The target was a DJ-1/PfpI domain-containing protein from Clostridium.

Target sequence: MKTKGNLLGAICAGPRFLAKAGVLNDVKYTTSIINWTETHVQNFKEEDPFPRQNFIVDRVVRDKNVITAQGYAFIDFAVEILDYFDGFEDEEDKNNFIKITKGI

Starting nanobody, numbered sequentially along the chain: QVQLQESGGGLVQAGGSLRLSCAASGTISSFIFDGWYRQAPGKQREWVAGIISIGFTIYADFVKGRFTISRDNAKNTVFLQMNSLKPEDTAVYYCNRIERGKGIRGSPWGKGTQVTVSS

Predicted complex (target, then binder):
């Protein structure tokens, strides 16, 4: 398997760390922090660090070396990471992994 | 070729604990996913827990915080700590460790270790 640079993965609220590092300025992403609320302002003592022009409402988003996901989409997140590392032999193999992990 | 050996199964009373191990040997490349699966008699094999090479862990819903997957890279071993065991956890437990390019289909399975939980 060839290395395609350093994968950066974050799920649920974790994309906030990528946002603060400036990583999300150049890629599409998703996060469970749909909106930056007054509670977030109080807890983190900052305004919204997310570049919302790049925010996608989806279960999981991969753009370049960055994979982000909603918290409930942890299997989708795992599948994208495995796919990034060429972990599946073909589409049937990927679908079989999805079926067994999702119980379908 | 990589070979996997599960161990740590046995008979335990409900509420008890077991720690399963899956040791890898042979010509070893990087594993990108380490998975535990189980199969009870007359049922299909089902996924229990997994750890992705970047360290992210995932669990089937029925685990409900009772099991913990971990990895010791120095020993080429993945573990499943099983706490608060229930009779419905009775099954043969298998590990599958995915190598790059091989997927779950092309990657090795162990022979399994029996876990029996009595009421």
């Amino acid at each position: 398997m060839k290395t395609k640079g350093n994968l950066l993965g974050a799920i649920c609220a974790g994309p906030r760390f990528l946002a603060k590092a400036g990583v999300l300025n150049d890629v599409k992403y998703t996060t469970s922090i749909i909106n930056w609320t007054e509670t977030h302002v109080q807890n983190f003592k900052e305004e919204d660090p997310f570049p919302r022009q790049n925010f996608i409402v989806d279960r999981v988003v991969r753009d370049k070396n960055v994979i982000t996901a909603q918290g409930y989409a942890f299997i989708d997140f795992a599948v994208e990471i495995l796919d990034y590392f060429d972990g599946f032999e073909d589409e049937e193999d990927k679908n079989n992994f999805i079926k067994i992990t999702k119980g379908i | 070729q990589v070979q996997l050996q599960e161990s740590g199964g046995g008979l335990v009373q409900a509420g008890g604990s077991l720690r399963l191990s899956c040791a890898a040997s042979g010509t070893i490349s990087s594993f990108i996913f380490d998975g535990w699966y189980r199969q009870a008699p007359g049922k299909q094999r089902e996924w229990v827990a997994g750890i992705i090479s970047i360290g992210f862990t995932i669990y089937a819903d029925f685990v409900k915080g009772r099991f913990t997957i971990s990895r010791d890279n120095a020993k080429n071993t993945v573990f499943l700590q099983m706490n608060s065991l229930k009779p419905e956890d009775t099954a043969v437990y298998y590990c599958n460790r995915i190598e790059r390019g091989k997927g779950i289909r092309g990657s090795p399975w162990g022979k399994g270790t029996q876990v029996t939980v009595s009421s």

Nothing here was measured in a lab: the structures and all effects on binding are a model's predictions.

## Variant 1: F56V and R100F

The starting nanobody served as the first reference. F56V replaced its Phe56 in CDR2, which lay against target Ile11 and Phe77, and R100F replaced Arg100 in CDR3, which grazed target Phe85 and Asp86.

The pair was predicted to be deleterious. Phe100 settled against Phe85, but Val56 kept only Phe77. Losing the ring's reach to Ile11 may have outweighed the gain, though neither mutation was tried alone.

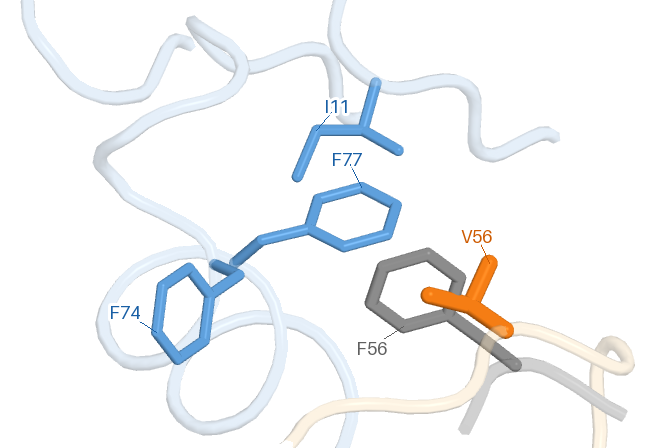
F56V, with the old side chain in gray, the new one in orange, and target Ile11, Phe74 and Phe77 in blue. Each close-up shows one of several predicted models, with close polar atoms joined by dashes; the text goes by what most predictions agree on, which may be fewer bonds.

## Variant 2: I52K and I58M

Both mutations fell in CDR2, where Ile52 touched Ala78 and Ile81 on a target helix and Ile58 touched its Phe74.

The predicted effect was strongly negative, and the nanobody could not be placed on the target with confidence. Burying lysine's charge against nonpolar side chains is a plausible cause, although methionine may have contributed.

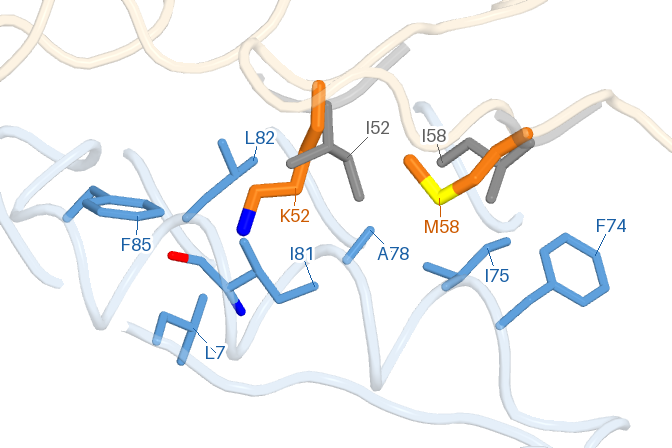
I52K and I58M laid onto the reference pose, near target Phe74, Ala78 and Ile81.

## Variant 3: S53R and G103P

Ser53 in CDR2 only brushed target Phe85, while Gly103 in CDR3 shared a backbone-to-backbone hydrogen bond with target Gly87.

Together, S53R and G103P were predicted to be deleterious. The pose shifted and CDR2 rearranged its contacts. Arg53 found no stable partner, and Pro103 merely skimmed target Asp93. Proline restricts the backbone and lacks an amide hydrogen, either of which could explain the lost bond.

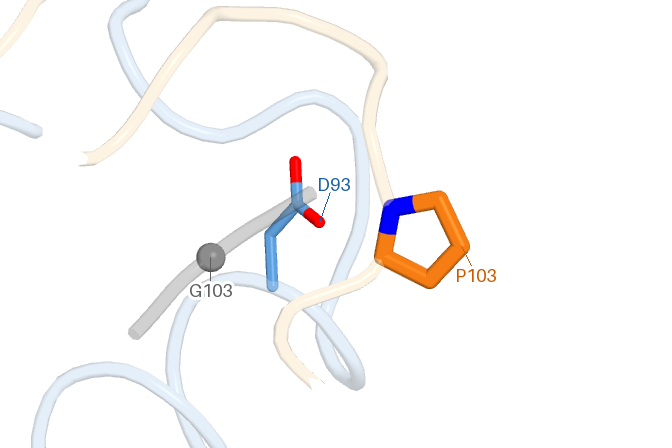
G103P beside target Asp93, with the old binder laid onto the new pose.

## Variant 4: R100Y

R100Y put tyrosine in place of the CDR3 arginine at the edge of target Phe85 and Asp86.

This was predicted to be neutral, and the reference stayed. Tyr100 leaned on Phe85, and CDR2 picked up target Leu7 and Gly9, but these additions apparently offered little net gain.

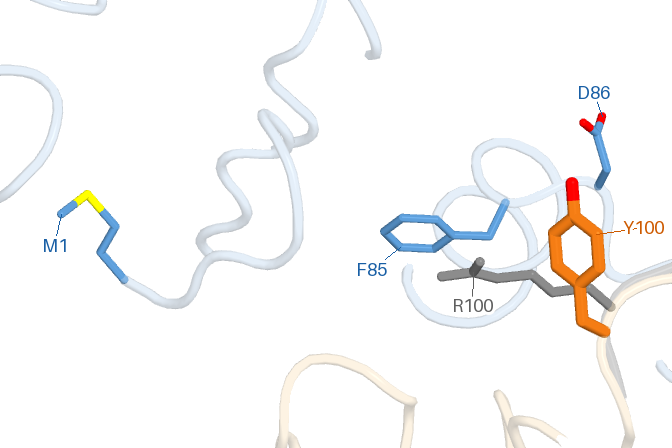
R100Y with target Met1, Phe85 and Asp86.

## Variant 5: I32L

Ile32 in CDR1 rested against target Leu82 and Gly87. I32L kept its size while moving the side chain's branch one carbon outward.

The predicted effect was positive, and this variant became the reference. Leu32 met target Phe85, and binder Arg100 formed a salt bridge with target Asp86. Leucine's shape may have let the neighboring loops settle more favorably.

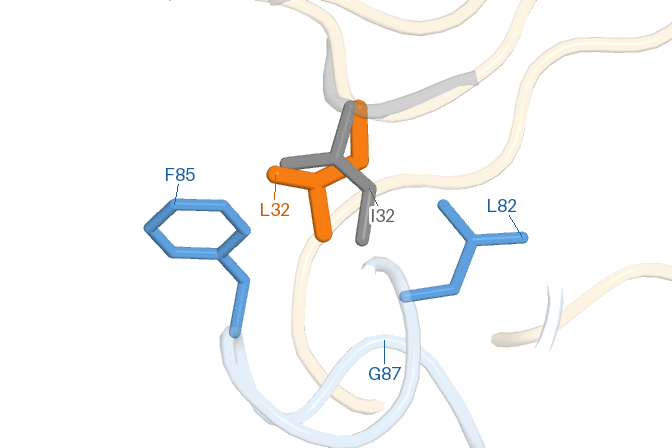
I32L among target Leu82, Phe85 and Gly87.

## Variant 6: I52T and I104T

Threonine replaced Ile52, which faced target Ala78 and Ile81, and Ile104 in CDR3, which touched target Phe97 and hydrogen-bonded through its backbone to target Asp93.

The combination was predicted to be deleterious. Thr104 kept those contacts and added hydrogen bonds to target Asp93 and Asn96, but Thr52 hardly reached Ala78, and binder Arg105 lost its backbone bond to Asp93. The new polar contacts probably could not repay the lost hydrophobic packing.

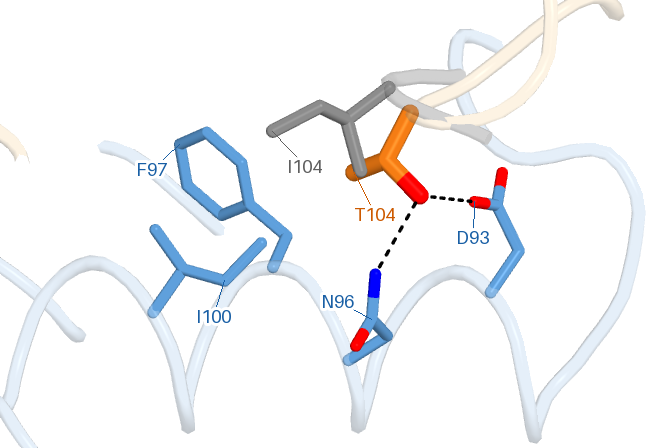
I104T with target Asp93, Asn96, Phe97 and Ile100.

## Variant 7: F33Y

F33Y added a hydroxyl to the CDR1 ring that sat against target Leu82 and Phe97.

The predicted effect was neutral, so the mutation was not kept. Tyr33 held the same partners, suggesting that the ring did the work and the hydroxyl added little.

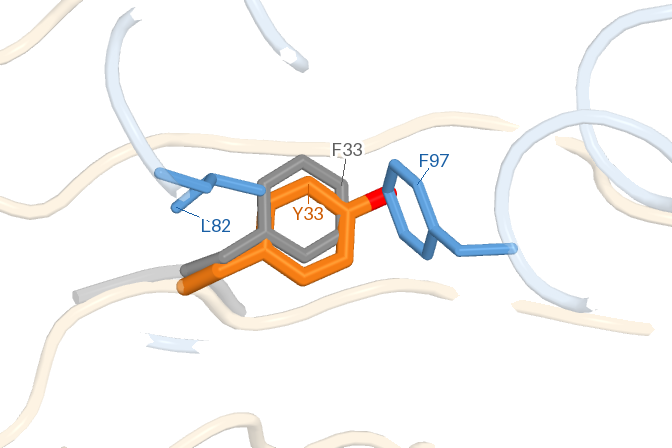
F33Y beside target Leu82 and Phe97.

## Variant 8: F56Y

F56Y added a hydroxyl to Phe56, the CDR2 residue contacting target Ile11 and Phe77.

It was predicted to be beneficial and joined I32L in the reference. Tyr56 retained both partners, reached target Lys2, and hydrogen-bonded to the backbone of target Met1 and Gly9. Unlike valine, tyrosine preserved the ring, and it likely gained by also satisfying nearby polar groups.

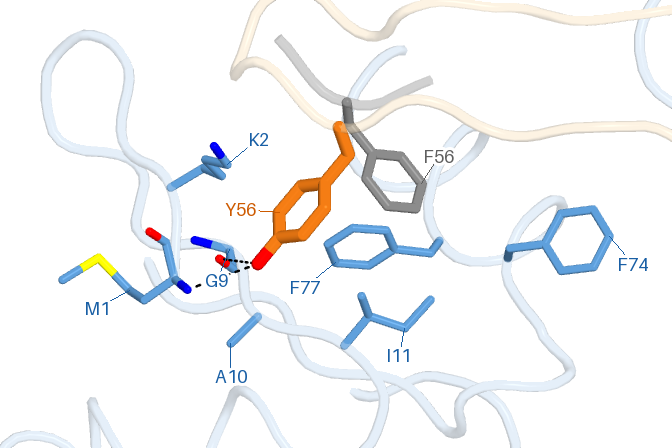
F56Y with target Met1, Lys2, Gly9, Ile11 and Phe77.

## Variant 9: G103Y

G103Y gave an aromatic side chain to the CDR3 glycine whose backbone bonded to target Gly87.

The predicted effect was strongly negative. Tyr103 made no lasting contact, binder Ile104 lost its bond to target Asp93, and binder Arg105 lost its salt bridges to target Glu89 and Asp90. The loop may need a conformation that only glycine adopts easily.

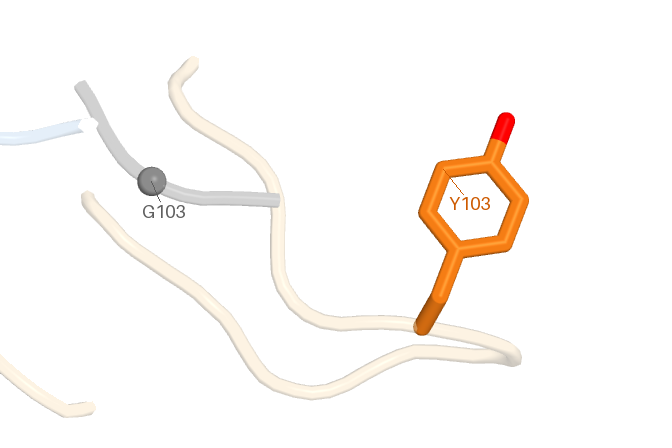
G103Y, with the old binder laid onto the new pose and no target residue close enough to draw.

## Variant 10: G103L

G103L placed an aliphatic side chain at the same position, opposite target Gly87.

Leucine was predicted to be highly deleterious. It found no steady partner, and the nanobody adopted a different pose. Alongside proline and tyrosine, this suggested that losing glycine mattered more than which residue replaced it.

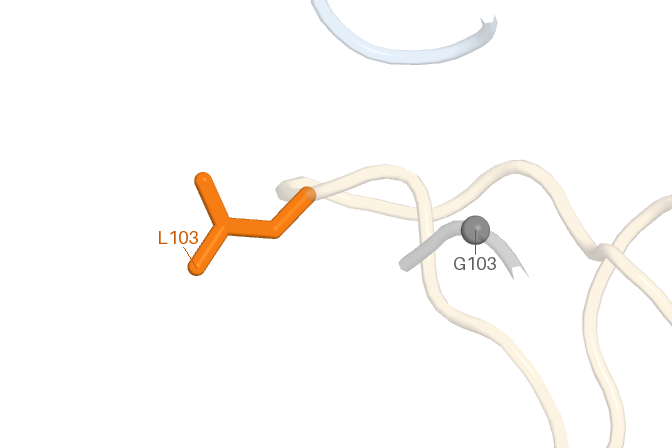
G103L, with the old binder laid onto the new pose and no target residue within drawing range.

## Variant 11: I98L

In the reference, Ile98 of CDR3 nestled against target Leu82, Gly87 and Phe97. I98L exchanged it for its isomer.

The swap had a negative predicted effect. Leu98 kept Gly87 and Phe97, but both it and binder Leu32 lost touch with Leu82. Branching close to the backbone seemed to fill this space better.

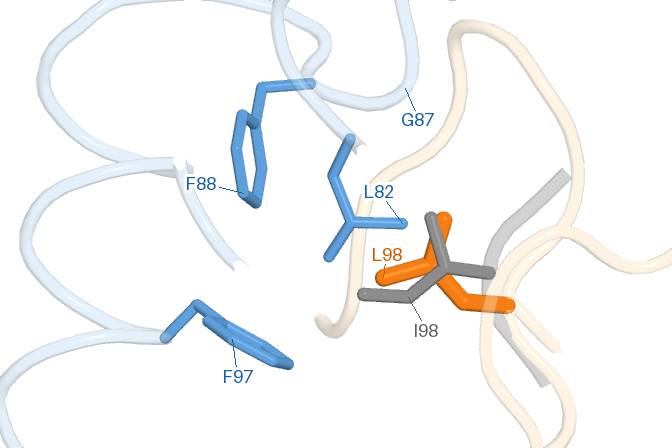
I98L among target Leu82, Gly87, Phe88 and Phe97.

## Variant 12: I54Y

I54Y enlarged a CDR2 residue that by now contacted target Lys2, Thr3, Lys4, Gly9 and Ile81.

The mutation was predicted to be deleterious. Tyr54 kept Ile81 and hydrogen-bonded to the backbone of target Leu7, but gave up its other partners, while binder Tyr56 lost its bond to Gly9. The ring probably disturbed more than it added.

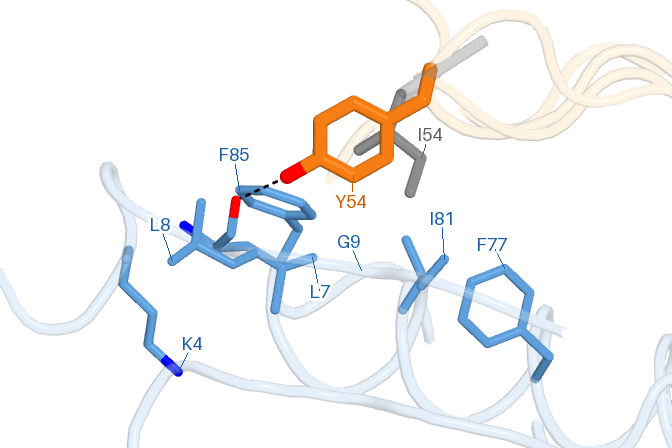
I54Y near target Lys4, Leu7, Gly9 and Ile81.

## Variant 13: F33W

F33W set a larger ring system where Phe33 of CDR1 met target Leu82 and Phe97.

The prediction was neutral, leaving the reference unchanged. Trp33 kept both partners, although binder Leu32 slipped off Leu82. As with tyrosine, the site appeared to accept another aromatic residue without rewarding it.

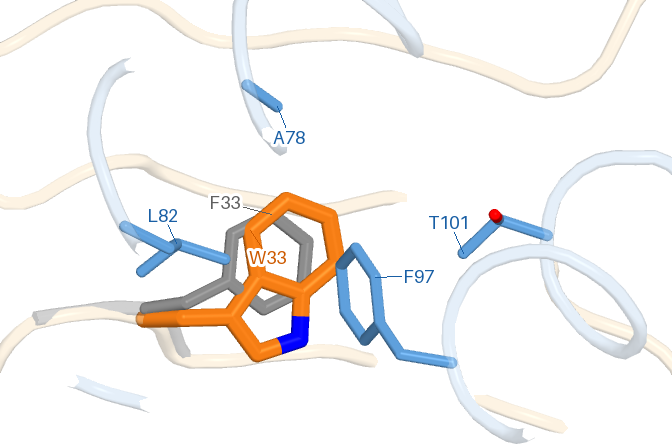
F33W with target Ala78, Leu82, Phe97 and Thr101.

## Variant 14: I52Y

I52Y introduced an aromatic ring where CDR2's Ile52 lay against target Ala78 and Ile81.

The predicted effect was large and negative, and no reliable pose emerged. There were no contacts to interpret, but tyrosine may simply be too bulky to sit this close to the helix.

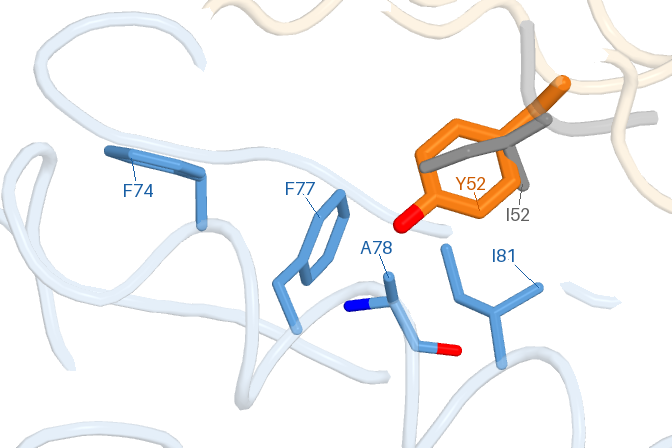
I52Y with target Phe74, Phe77, Ala78 and Ile81.

## Variant 15: L32I

L32I restored the original CDR1 residue, this time with Tyr56 present. Leu32 had been touching target Leu82 and Phe85.

The reversal was predicted to be strongly deleterious. Ile32 kept both partners and added target Gly87, so its own contacts did not explain the result. Farther away, framework Arg45 lost target Ile100, framework Trp47 traded target Phe74 for Ile100, and Tyr56 lost its bond to target Gly9. The shape at position 32 may influence how the whole nanobody sits.

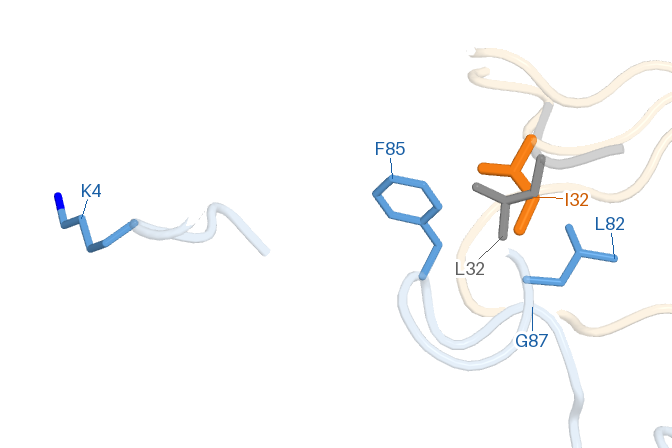
L32I near target Lys4, Leu82, Phe85 and Gly87.

## Variant 16: G101K and R105H

Both mutations lay in CDR3. Gly101 shared a backbone hydrogen bond with target Asp86, while Arg105 formed salt bridges with target Glu89 and Asp90 and rested on Asp93.

Their joint predicted effect was strongly negative. The nanobody moved to another pose, with both new residues only glancing off the region around target Ile100. Histidine, shorter and mostly uncharged, probably could not sustain the salt bridges, though losing the glycine may also have mattered.

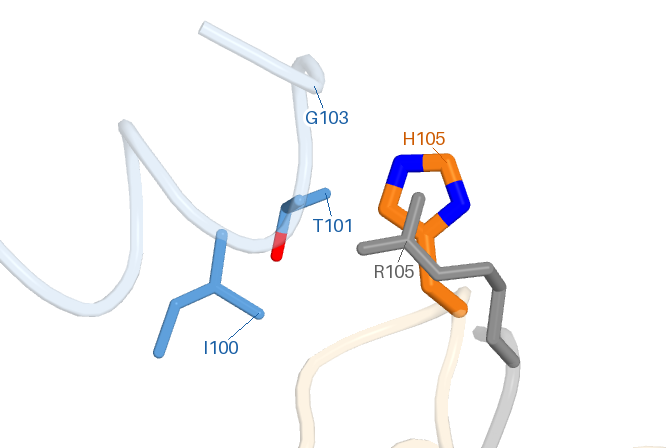
R105H near target Ile100, Thr101 and Gly103, with the old binder laid onto the new pose.

## Variant 17: K102Y and I104N

In CDR3, Lys102 made faint contact with target Gly87, Glu89 and Asp93, and the backbone of Ile104 bonded to Asp93.

The double mutation was predicted to be highly deleterious. Tyr102 had no consistent partner, Asn104 only skimmed the target, and a shift in pose cost CDR1 contacts with target Leu82 and Phe85. A polar residue may suit position 104 poorly, but the two effects could not be separated.

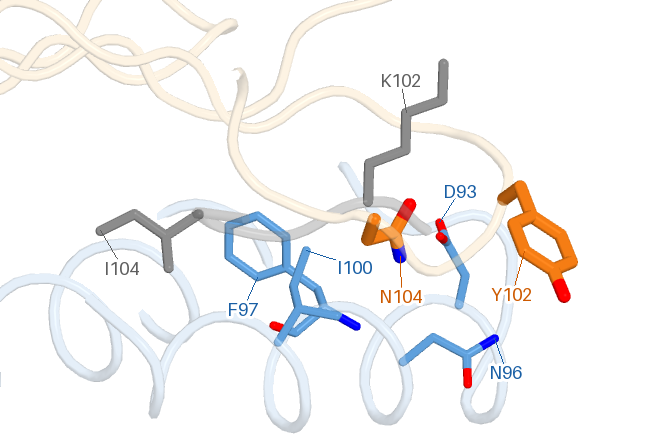
I104N and K102Y with target Asp93, Asn96, Phe97 and Ile100, the old binder laid onto the new pose.

## Variant 18: I52L and R105Q

I52L reshaped the CDR2 side chain facing target Ala78 and Ile81, and R105Q replaced the CDR3 arginine paired with target Glu89 and Asp90.

A strongly negative effect was predicted. In a different pose, Leu52 kept its partners and added target Leu82, whereas Gln105 left the acidic loop for slight contact near target Ile100. As with histidine, the missing charge was the likelier cause.

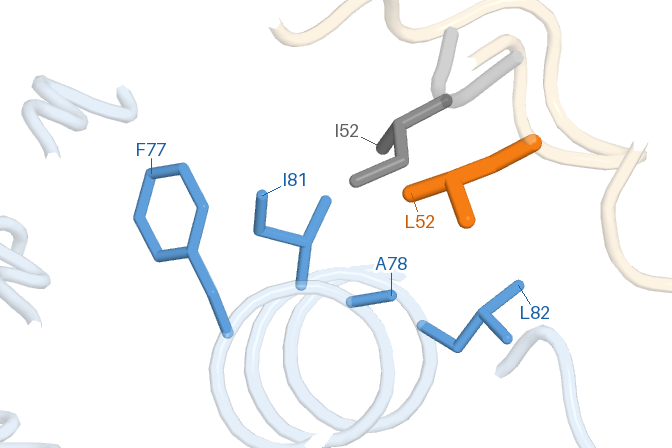
I52L among target Phe77, Ala78, Ile81 and Leu82.

## Variant 19: S53V and I104F

S53V replaced the CDR2 serine now touching target Lys4, and I104F replaced the CDR3 isoleucine whose backbone bonded to target Asp93.

The pair was predicted to be beneficial and was kept. Val53 contacted both Lys4 and target Phe85. Phe104 preserved the backbone bond and fitted against target Phe88, Asn96, Phe97 and Ile100. Burying more nonpolar surface probably outweighed losing some contact with target Leu82 and the bond from binder Gly101 to target Asp86, though neither mutation can be credited alone.

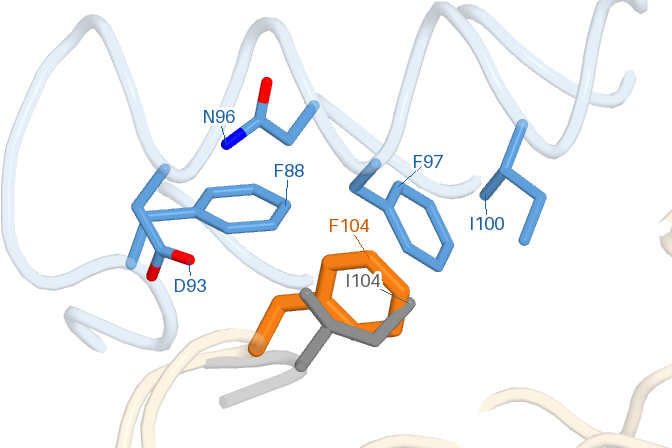
I104F with target Phe88, Asp93, Asn96, Phe97 and Ile100.

## The final design

Variant 19 was the best overall, carrying I32L, S53V, F56Y and I104F. Their combined predicted effect relative to the start was strongly positive, and the interface was modelled with confidence.

Final sequence: QVQLQESGGGLVQAGGSLRLSCAASGTISSFLFDGWYRQAPGKQREWVAGIIVIGYTIYADFVKGRFTISRDNAKNTVFLQMNSLKPEDTAVYYCNRIERGKGFRGSPWGKGTQVTVSS

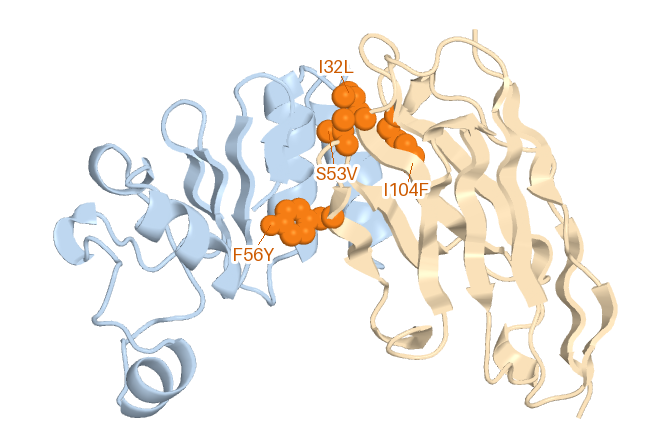
The final complex, with the target in pale blue, the binder in pale orange and the side chains that differ from the start as orange spheres.

## What this target wants

The predictions favored a closely fitted hydrophobic face against the target's helices, around Phe74 to Phe85 and Phe97 to Thr101. On the binder, that meant leucine at 32, an aromatic ring at 33, and isoleucine at 52, 54 and 98, with further contacts from Ile58 and framework Tyr37, Arg45 and Trp47. Val53 and Phe104 were favored as a pair. Shape mattered enough that leucine and isoleucine were not interchangeable at 32 or 98.

Around that face, the predictions favored binder Tyr56 for bonding to the target's backbone, Gly103 in the CDR3 loop, and Arg105 opposite the target's acidic Glu89, Asp90 and Glu92. They went against tyrosine at 52 or 54 and every replacement tried for Gly103. Variants with polar residues at 52 or 104, valine at 56, or no arginine at 105 also fared poorly, though each carried a second mutation. New hydrogen bonds came with a predicted benefit only when the existing hydrophobic contacts survived.